Interviewer: Which surface of the target does this binder cover?

Designer: A patch of the HipA protein where a largely nonpolar helical stretch lies among loops, with acidic side chains along one edge. The binder is a helical miniprotein of 83 residues. All structures here are computed, and each effect on binding comes from a calculation rather than an experiment.

Interviewer: The target sequence is: MRKAYVSVNGIRAGILEELEGKKYQFTYLTDYQGAPVSLTMPLTNKIYDFDVFPPFFEGLLPEGIMLEALLRKYKIDKHDYFGQLIIVGQDVVGAVTIEEVI

The starting binder is: PTRRARLLYRLIAIIDAAIRGESDFQEFERDFVRVARQMGSEAAAIYQLMYSRLMGAGDGKLSPAQYREALRALREDVRALLN

The predicted pose of the binder on its target:
């Protein structure tokens, strides 16, 4: 089970967790008051559960030739969505960044 | 057209599909973000346009009419980037 910090404009907003059974959970940090990470994950709830890789984060993943290059360079599985996110996460949309928790 | 113009046209197409009811908001945000992230140094500004226009769409705070009007406003914001 892997975890990543998700930041908005350089401020840590929450944690994305990879769980067993291809499930995921995103949890806002208790005192976070900035912009939501995604408009589908407003601050009205602290915890968001997903039975698939979360759609907002899926939108951040590389595709096509960019994906093939990433898979070859980092020797990761094409279905390792969490791993792909970590690799691209430092500069995904300029406002949202992702950092693995070791 | 330039790569930049092609990406902006793709954003407009994604917005138009949402206005026609061909995607729900979760699909719209995913698709919009997927294209916006390819805009290089402009990605953050384009993402901010979506945020500012569509706040409340993801948690039911916009009526269907308000949602479509916000999408039309976002479409005009993106069109303005084509010069």

What happens with Asp59Asn, in a binder loop?

Designer: Asp59 rests against target Pro42. The mutation is predicted to impair binding, so the start remains our baseline, the best design so far. Asparagine touches the same proline, and the contacts don't explain the difference.

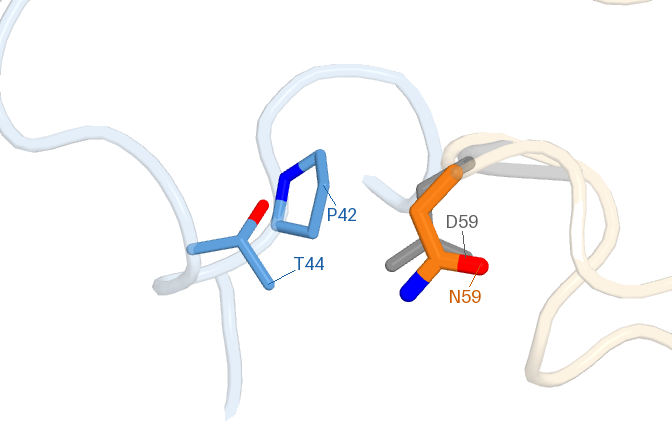
Asp59Asn beside target Pro42 and Thr44, with the old side chain in gray, the new one in orange and target residues in blue. Each close-up shows one of several predicted models, with close polar atoms joined by dashes; the description keeps to bonds found in a majority of the models.

Interviewer: And Phe25Leu, in the binder's second helix?

Designer: Phe25 lies against target Leu39 and Thr40. Predicted affinity is higher with leucine, and this becomes the baseline. Leu25 keeps only the Thr40 contact, but binder Leu54 now reaches target Leu39, and binder Asp59 reaches target Thr44. A smaller nonpolar side chain may let its neighbors settle closer.

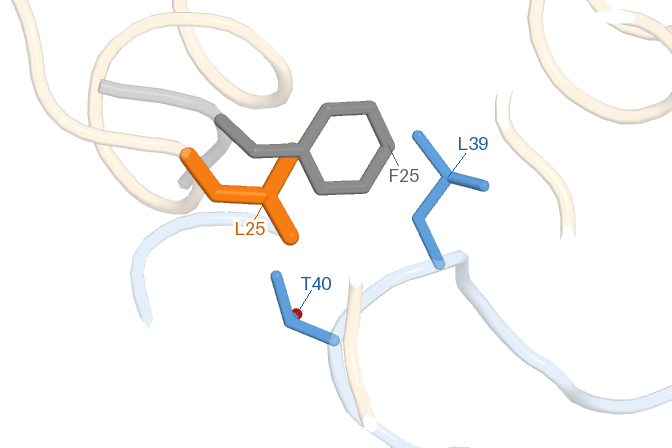
Phe25Leu with target Leu39 and Thr40.

Interviewer: What about Val33Tyr, Arg34Trp and Arg37Phe together, along that helix?

Designer: Val33 touches target Phe56, Gly59 and Leu60. Arg34 forms salt bridges with target Glu58 and Glu63, while Arg37 hydrogen-bonds to the target backbone at Leu60 and Leu61. The calculation disfavors this design. Tyr33 still meets Phe56 and Leu60, Trp34 bonds to the Gly59 backbone, and Phe37 moves to target Val93. Losing the salt bridges is a plausible cost, though no single mutation can be blamed.

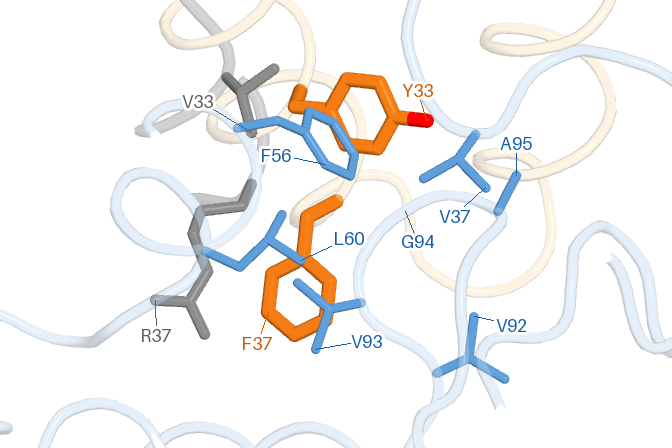
Val33Tyr and Arg37Phe among target residues including Phe56, Leu60 and Val93.

Interviewer: Back in the loop, how does Asp59Met fare?

Designer: In the baseline, Asp59 contacts target Pro42 and Thr44. Predicted affinity is essentially unchanged, and aspartate stays. Methionine only grazes those residues, which suggests that neither close packing nor a negative charge is essential here.

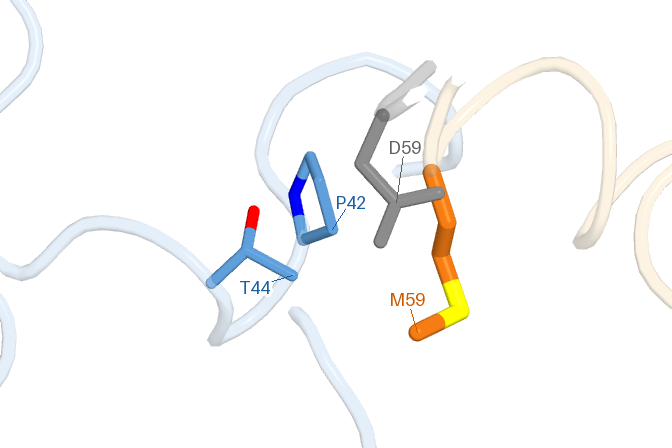
Asp59Met near target Pro42 and Thr44.

Interviewer: What does Glu29Tyr do in the second helix?

Designer: Glu29 fits against target Ser38, Leu39 and Phe56, hydrogen-bonding to the Thr40 side chain and the backbone of Leu39 and Thr40. Tyrosine is expected to reduce affinity sharply. No reliable bound arrangement emerges, so its contacts can't be described. Probably the bulky ring cannot fit where the carboxylate accepts hydrogen bonds from the target loop.

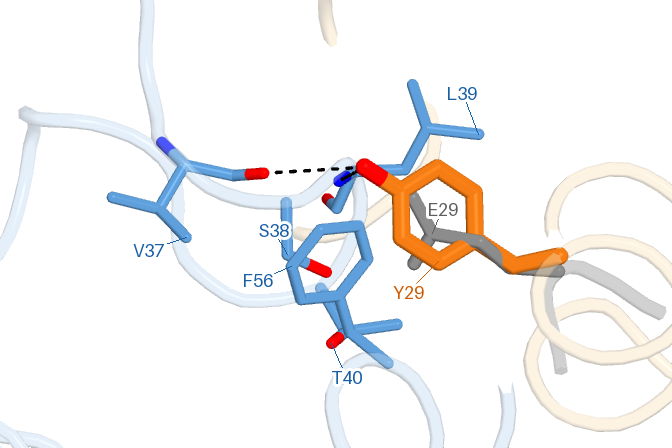
Glu29Tyr with target Ser38, Leu39, Thr40 and Phe56.

Interviewer: And Tyr51Met, in the third helix?

Designer: Tyr51 leans on target Pro36 and Leu39. The predicted effect is positive, so Met51 joins Leu25 in the baseline. Methionine keeps both contacts and adds target Ser38. Binder Leu25 gains target Leu39 and binder Tyr47 gains target Ala95 and Val96, although binder Arg30 loses a salt bridge to target Glu58. A flexible nonpolar chain may follow this loop more closely than a rigid ring.

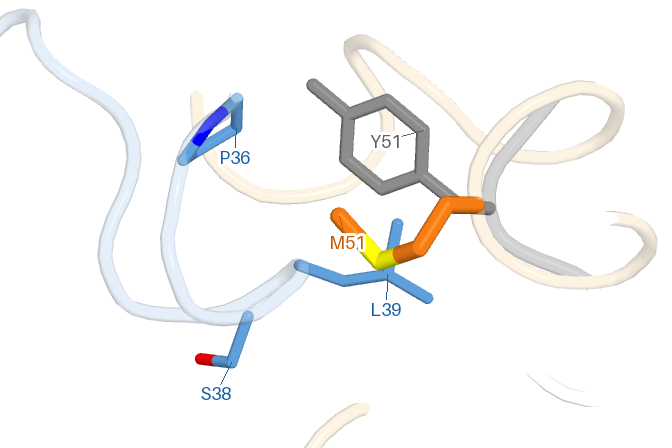
Tyr51Met beside target Pro36, Ser38 and Leu39.

Interviewer: What comes of Val33Ala?

Designer: Val33 sits on target Phe56, Gly59 and Leu60. With alanine, predicted affinity is lower. It just brushes Gly59, and binder Tyr47 loses contacts too. A lone methyl group seems too small to cover this hydrophobic patch.

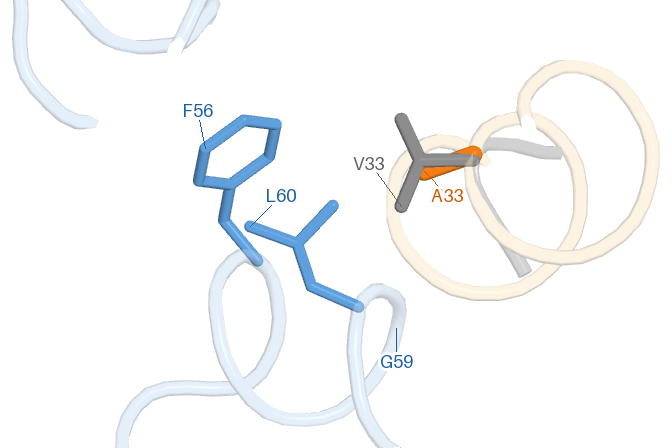
Val33Ala facing target Phe56, Gly59 and Leu60.

Interviewer: How about Asp59His?

Designer: Asp59 still meets target Pro42 and Thr44. Histidine is disfavored by the calculation. It retains only Pro42, but methionine is tolerated with hardly any contact, so lost packing is an incomplete explanation.

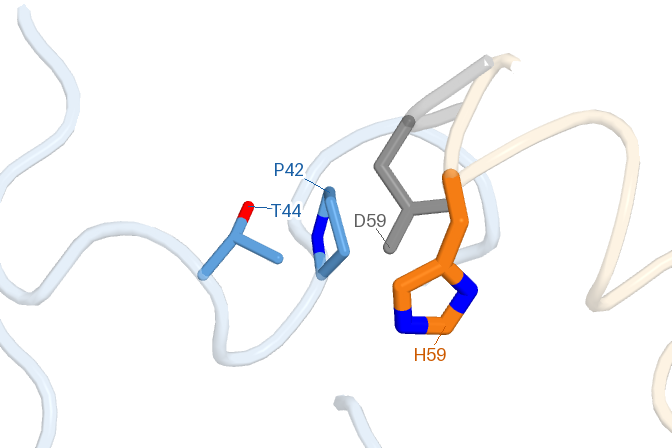
Asp59His with target Pro42 and Thr44.

Interviewer: And Gln26Glu, early in the second helix?

Designer: Gln26 touches target Thr40 and Pro55. The predicted effect is neutral, and the baseline stands. Glutamate, nearly identical in shape, makes the same contacts, so the added charge appears to matter little.

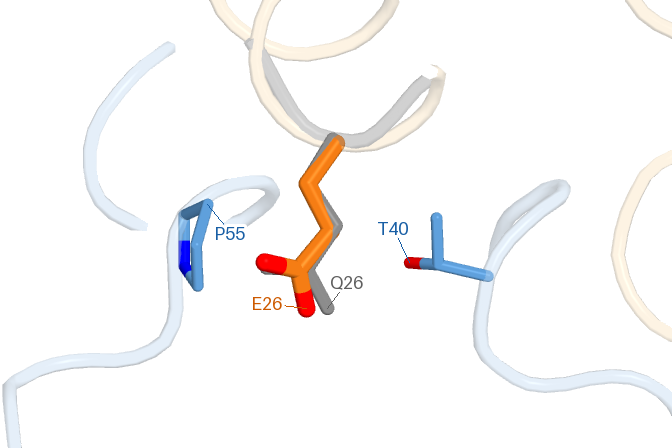
Gln26Glu near target Thr40 and Pro55.

Interviewer: What if a design combines Arg30Glu, Met50Tyr and Met55Phe?

Designer: Arg30, in the second helix, lies against target Pro55 and Glu58. Met50, in the third, touches target Leu39, and Met55, in the following loop, touches target Pro36. Predicted affinity is much lower. Tyr50 keeps Leu39 and Phe55 spreads over target Ala35, Pro36, Ser38 and Leu39, but Glu30 scarcely reaches Pro55, and binder Val33 leaves target Phe56 and Leu60. Repulsion between Glu30 and target Glu58 could contribute, as could the added bulk.

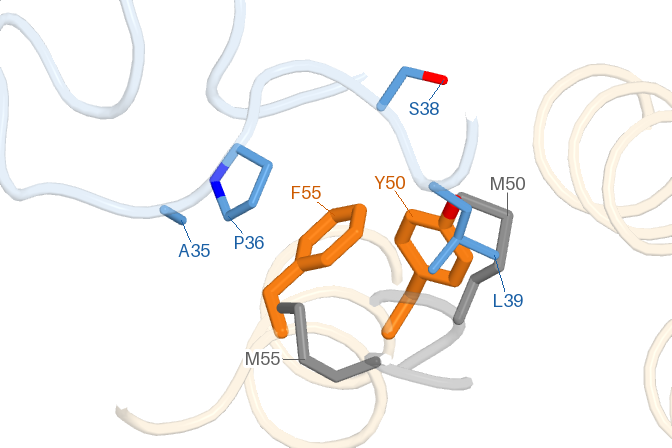
Met55Phe and Met50Tyr with target Ala35, Pro36, Ser38 and Leu39.

Interviewer: And Arg34Gln with the loop mutations Met55Ile and Gly58Met?

Designer: Arg34 pairs with target Glu58 and Glu63, Met55 contacts target Pro36, and Gly58 skims target Leu39 and Pro42. The combination is predicted to impair binding. Ile55 keeps Pro36 and Met58 settles onto Pro36, Leu39 and Pro42, while Gln34 trades the salt bridges for a hydrogen bond to Glu63. Lost charge pairing may outweigh the extra packing, but the effects aren't separated.

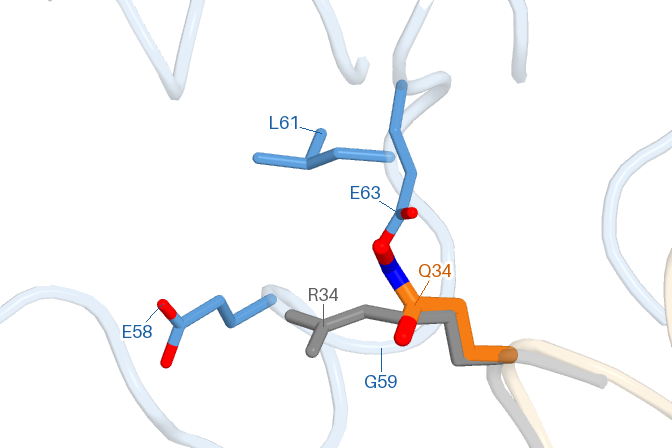
Arg34Gln among target Glu58, Gly59, Leu61 and Glu63.

Interviewer: What does Gln26Met do?

Designer: Glutamine's partners are again target Thr40 and Pro55. The calculation rates the design about level with the baseline, which keeps Gln26. Methionine touches the same pair, suggesting that this position needs no polar group.

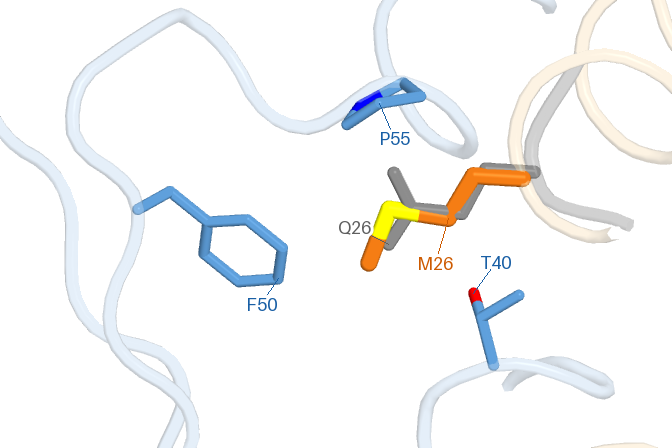
Gln26Met with target Thr40, Phe50 and Pro55.

Interviewer: How does Glu29Val compare with the baseline?

Designer: Here Glu29 hydrogen-bonds to target Ser38, Thr40 and the Leu39 backbone. Valine is expected to reduce affinity. It fits against target Leu39, Thr40 and Phe56, but its side chain cannot form hydrogen bonds. Nonpolar contact apparently doesn't compensate for leaving the loop's polar groups without their partner.

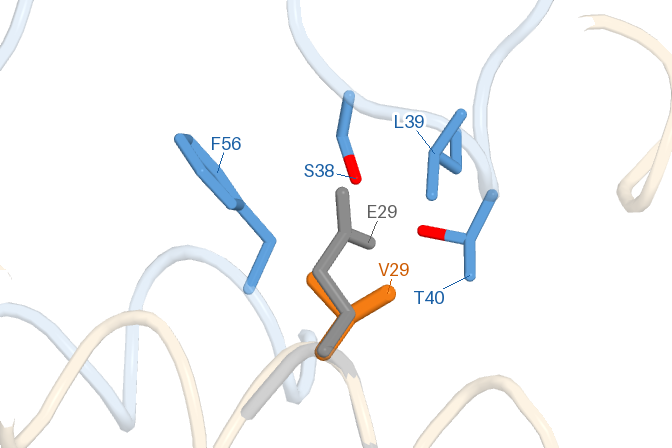
Glu29Val beside target Ser38, Leu39, Thr40 and Phe56.

Interviewer: And Gln66Glu, in the fourth helix?

Designer: Gln66 has no lasting contact with the target. Predicted binding stays about the same, so the mutation isn't carried forward. Glutamate makes no steady contact either, which likely explains it.

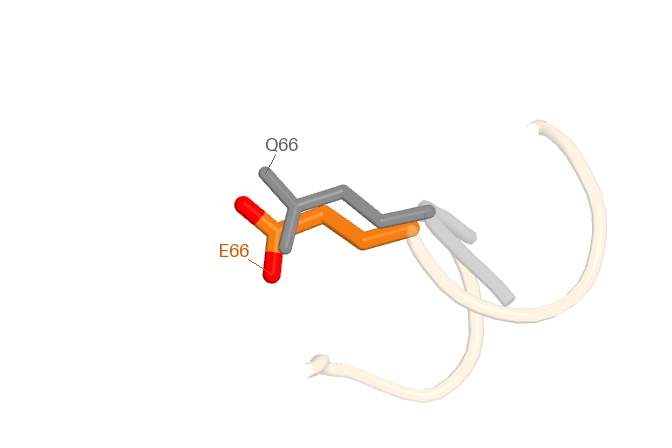
Gln66Glu, with no target residue close enough to draw.

Interviewer: What about Arg30His?

Designer: Arg30 runs alongside target Pro55 and Glu58. The predicted effect is negative. Histidine hydrogen-bonds to Glu58 and touches target Gly59, but gives up Pro55. Binder Gln26 also loses target Thr40, and binder Val33 loses target Leu60. The shorter side chain may change how the helix sits.

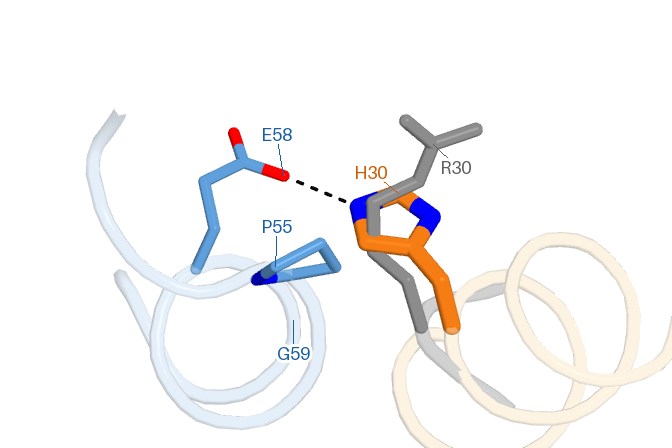
Arg30His with target Pro55, Glu58 and Gly59.

Interviewer: And Ala65Glu, in the fourth helix?

Designer: Ala65 makes no consistent target contact. No appreciable change in affinity is predicted, and alanine stays. Glutamate finds no steady partner, presumably because it lies outside the interface.

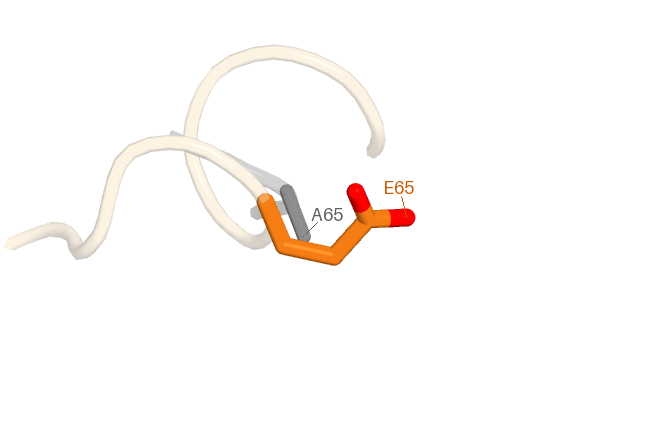
Ala65Glu, with no target residue within drawing distance.

Interviewer: What happens with Leu25Glu?

Designer: Leu25 covers target Leu39 and Thr40. The calculation disfavors glutamate. It makes only glancing contact with Thr40, and binder Tyr47 and Asp59 lose some packing as well. A charged group is probably a poor neighbor for the nonpolar side chain of Leu39.

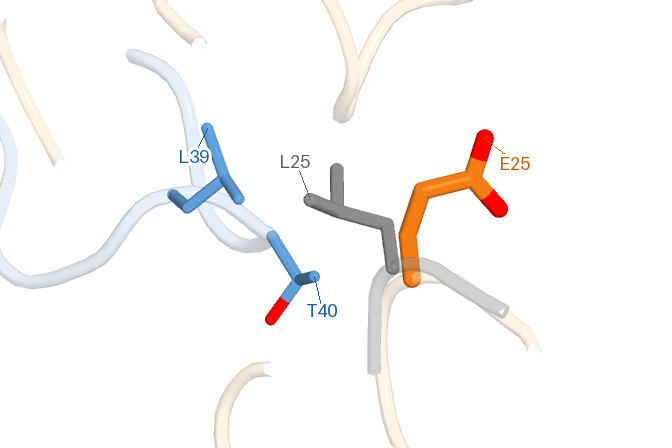
Leu25Glu near target Leu39 and Thr40.

Interviewer: How do Gln26Tyr, Tyr47Glu and Asp59Glu fare together?

Designer: Gln26 touches target Thr40 and Pro55, and Asp59 touches target Pro42 and Thr44. Tyr47, in the third helix, hydrogen-bonds to the target's Val37 backbone and lies against its Phe56, Ala95 and Val96. This design is expected to enhance affinity and becomes the baseline.

Tyr26 and Glu59 keep their predecessors' partners, while Glu47 exchanges the ring's contacts for a hydrogen bond to the Ala95 backbone. Binder Ala44 also reaches Ala95, and binder Arg30 regains its salt bridge with target Glu58. Those polar contacts may help, but no mutation can be credited alone.

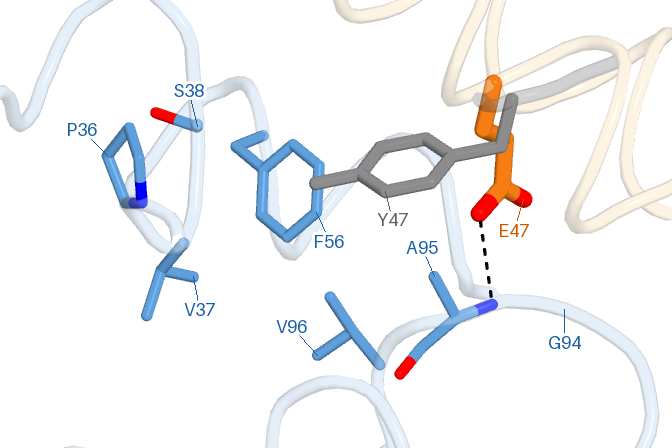
Tyr47Glu among target residues including Val37, Phe56, Ala95 and Val96.

Interviewer: And Glu29Leu, Arg30Ser and Arg34His together?

Designer: Glu29 hydrogen-bonds to the target loop from Ser38 to Thr40. Both arginines pair with target Glu58, and Arg34 also with Glu63. The design is predicted to impair binding severely. The binder adopts a different placement, with Leu29 on target Ile65 and Met66, Ser30 just brushing Met66, and His34 lacking a steady partner. Removing these polar anchors together probably leaves too little to position the helix.

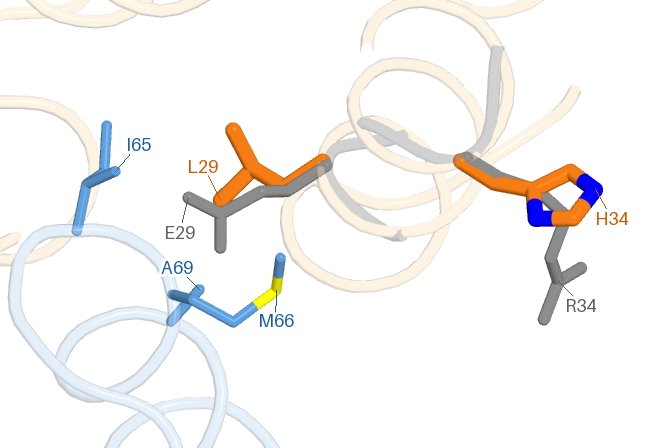
Glu29Leu and Arg34His with target Ile65, Met66 and Ala69, the old binder superimposed on the new placement.

Interviewer: Which design is best overall?

Designer: The one carrying Phe25Leu, Gln26Tyr, Tyr47Glu, Tyr51Met and Asp59Glu. Its predicted affinity is far higher than the start's, and its interface is modelled with confidence.

Its sequence is: PTRRARLLYRLIAIIDAAIRGESDLYEFERDFVRVARQMGSEAAAIEQLMMSRLMGAGEGKLSPAQYREALRALREDVRALLN

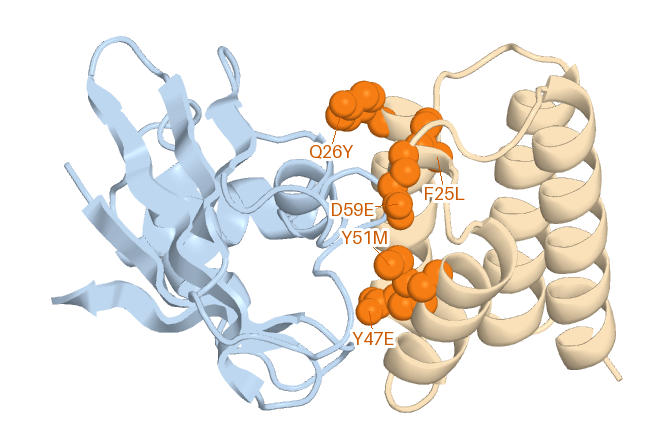
The whole final complex, with the target in pale blue, the binder in pale orange and side chains that differ from the start as orange spheres.

Interviewer: So what does this target want from a binder?

Designer: The predictions favor a second helix with well-placed polar anchors: glutamate at 29 to hydrogen-bond with the target loop from Ser38 to Thr40, and arginines at 30 and 34 facing the target's acidic Glu58 and Glu63. The case for Arg34 rests on combined mutations only.

Around these, they favor medium-sized nonpolar side chains, with binder Leu25 and Met51 joining Met50 and Leu54 around target Leu39, and binder Val33 on target Phe56. Binder Tyr26, Glu47 and Glu59 are favored as a set. Position 26 tolerates varied chemistry, and glutamate at 65 or 66 makes little difference.

The calculations argue against a ring or a nonpolar side chain at 29, a negative charge at 25, alanine at 33, asparagine or histidine at 59, and replacing the arginines that face the target's acidic edge.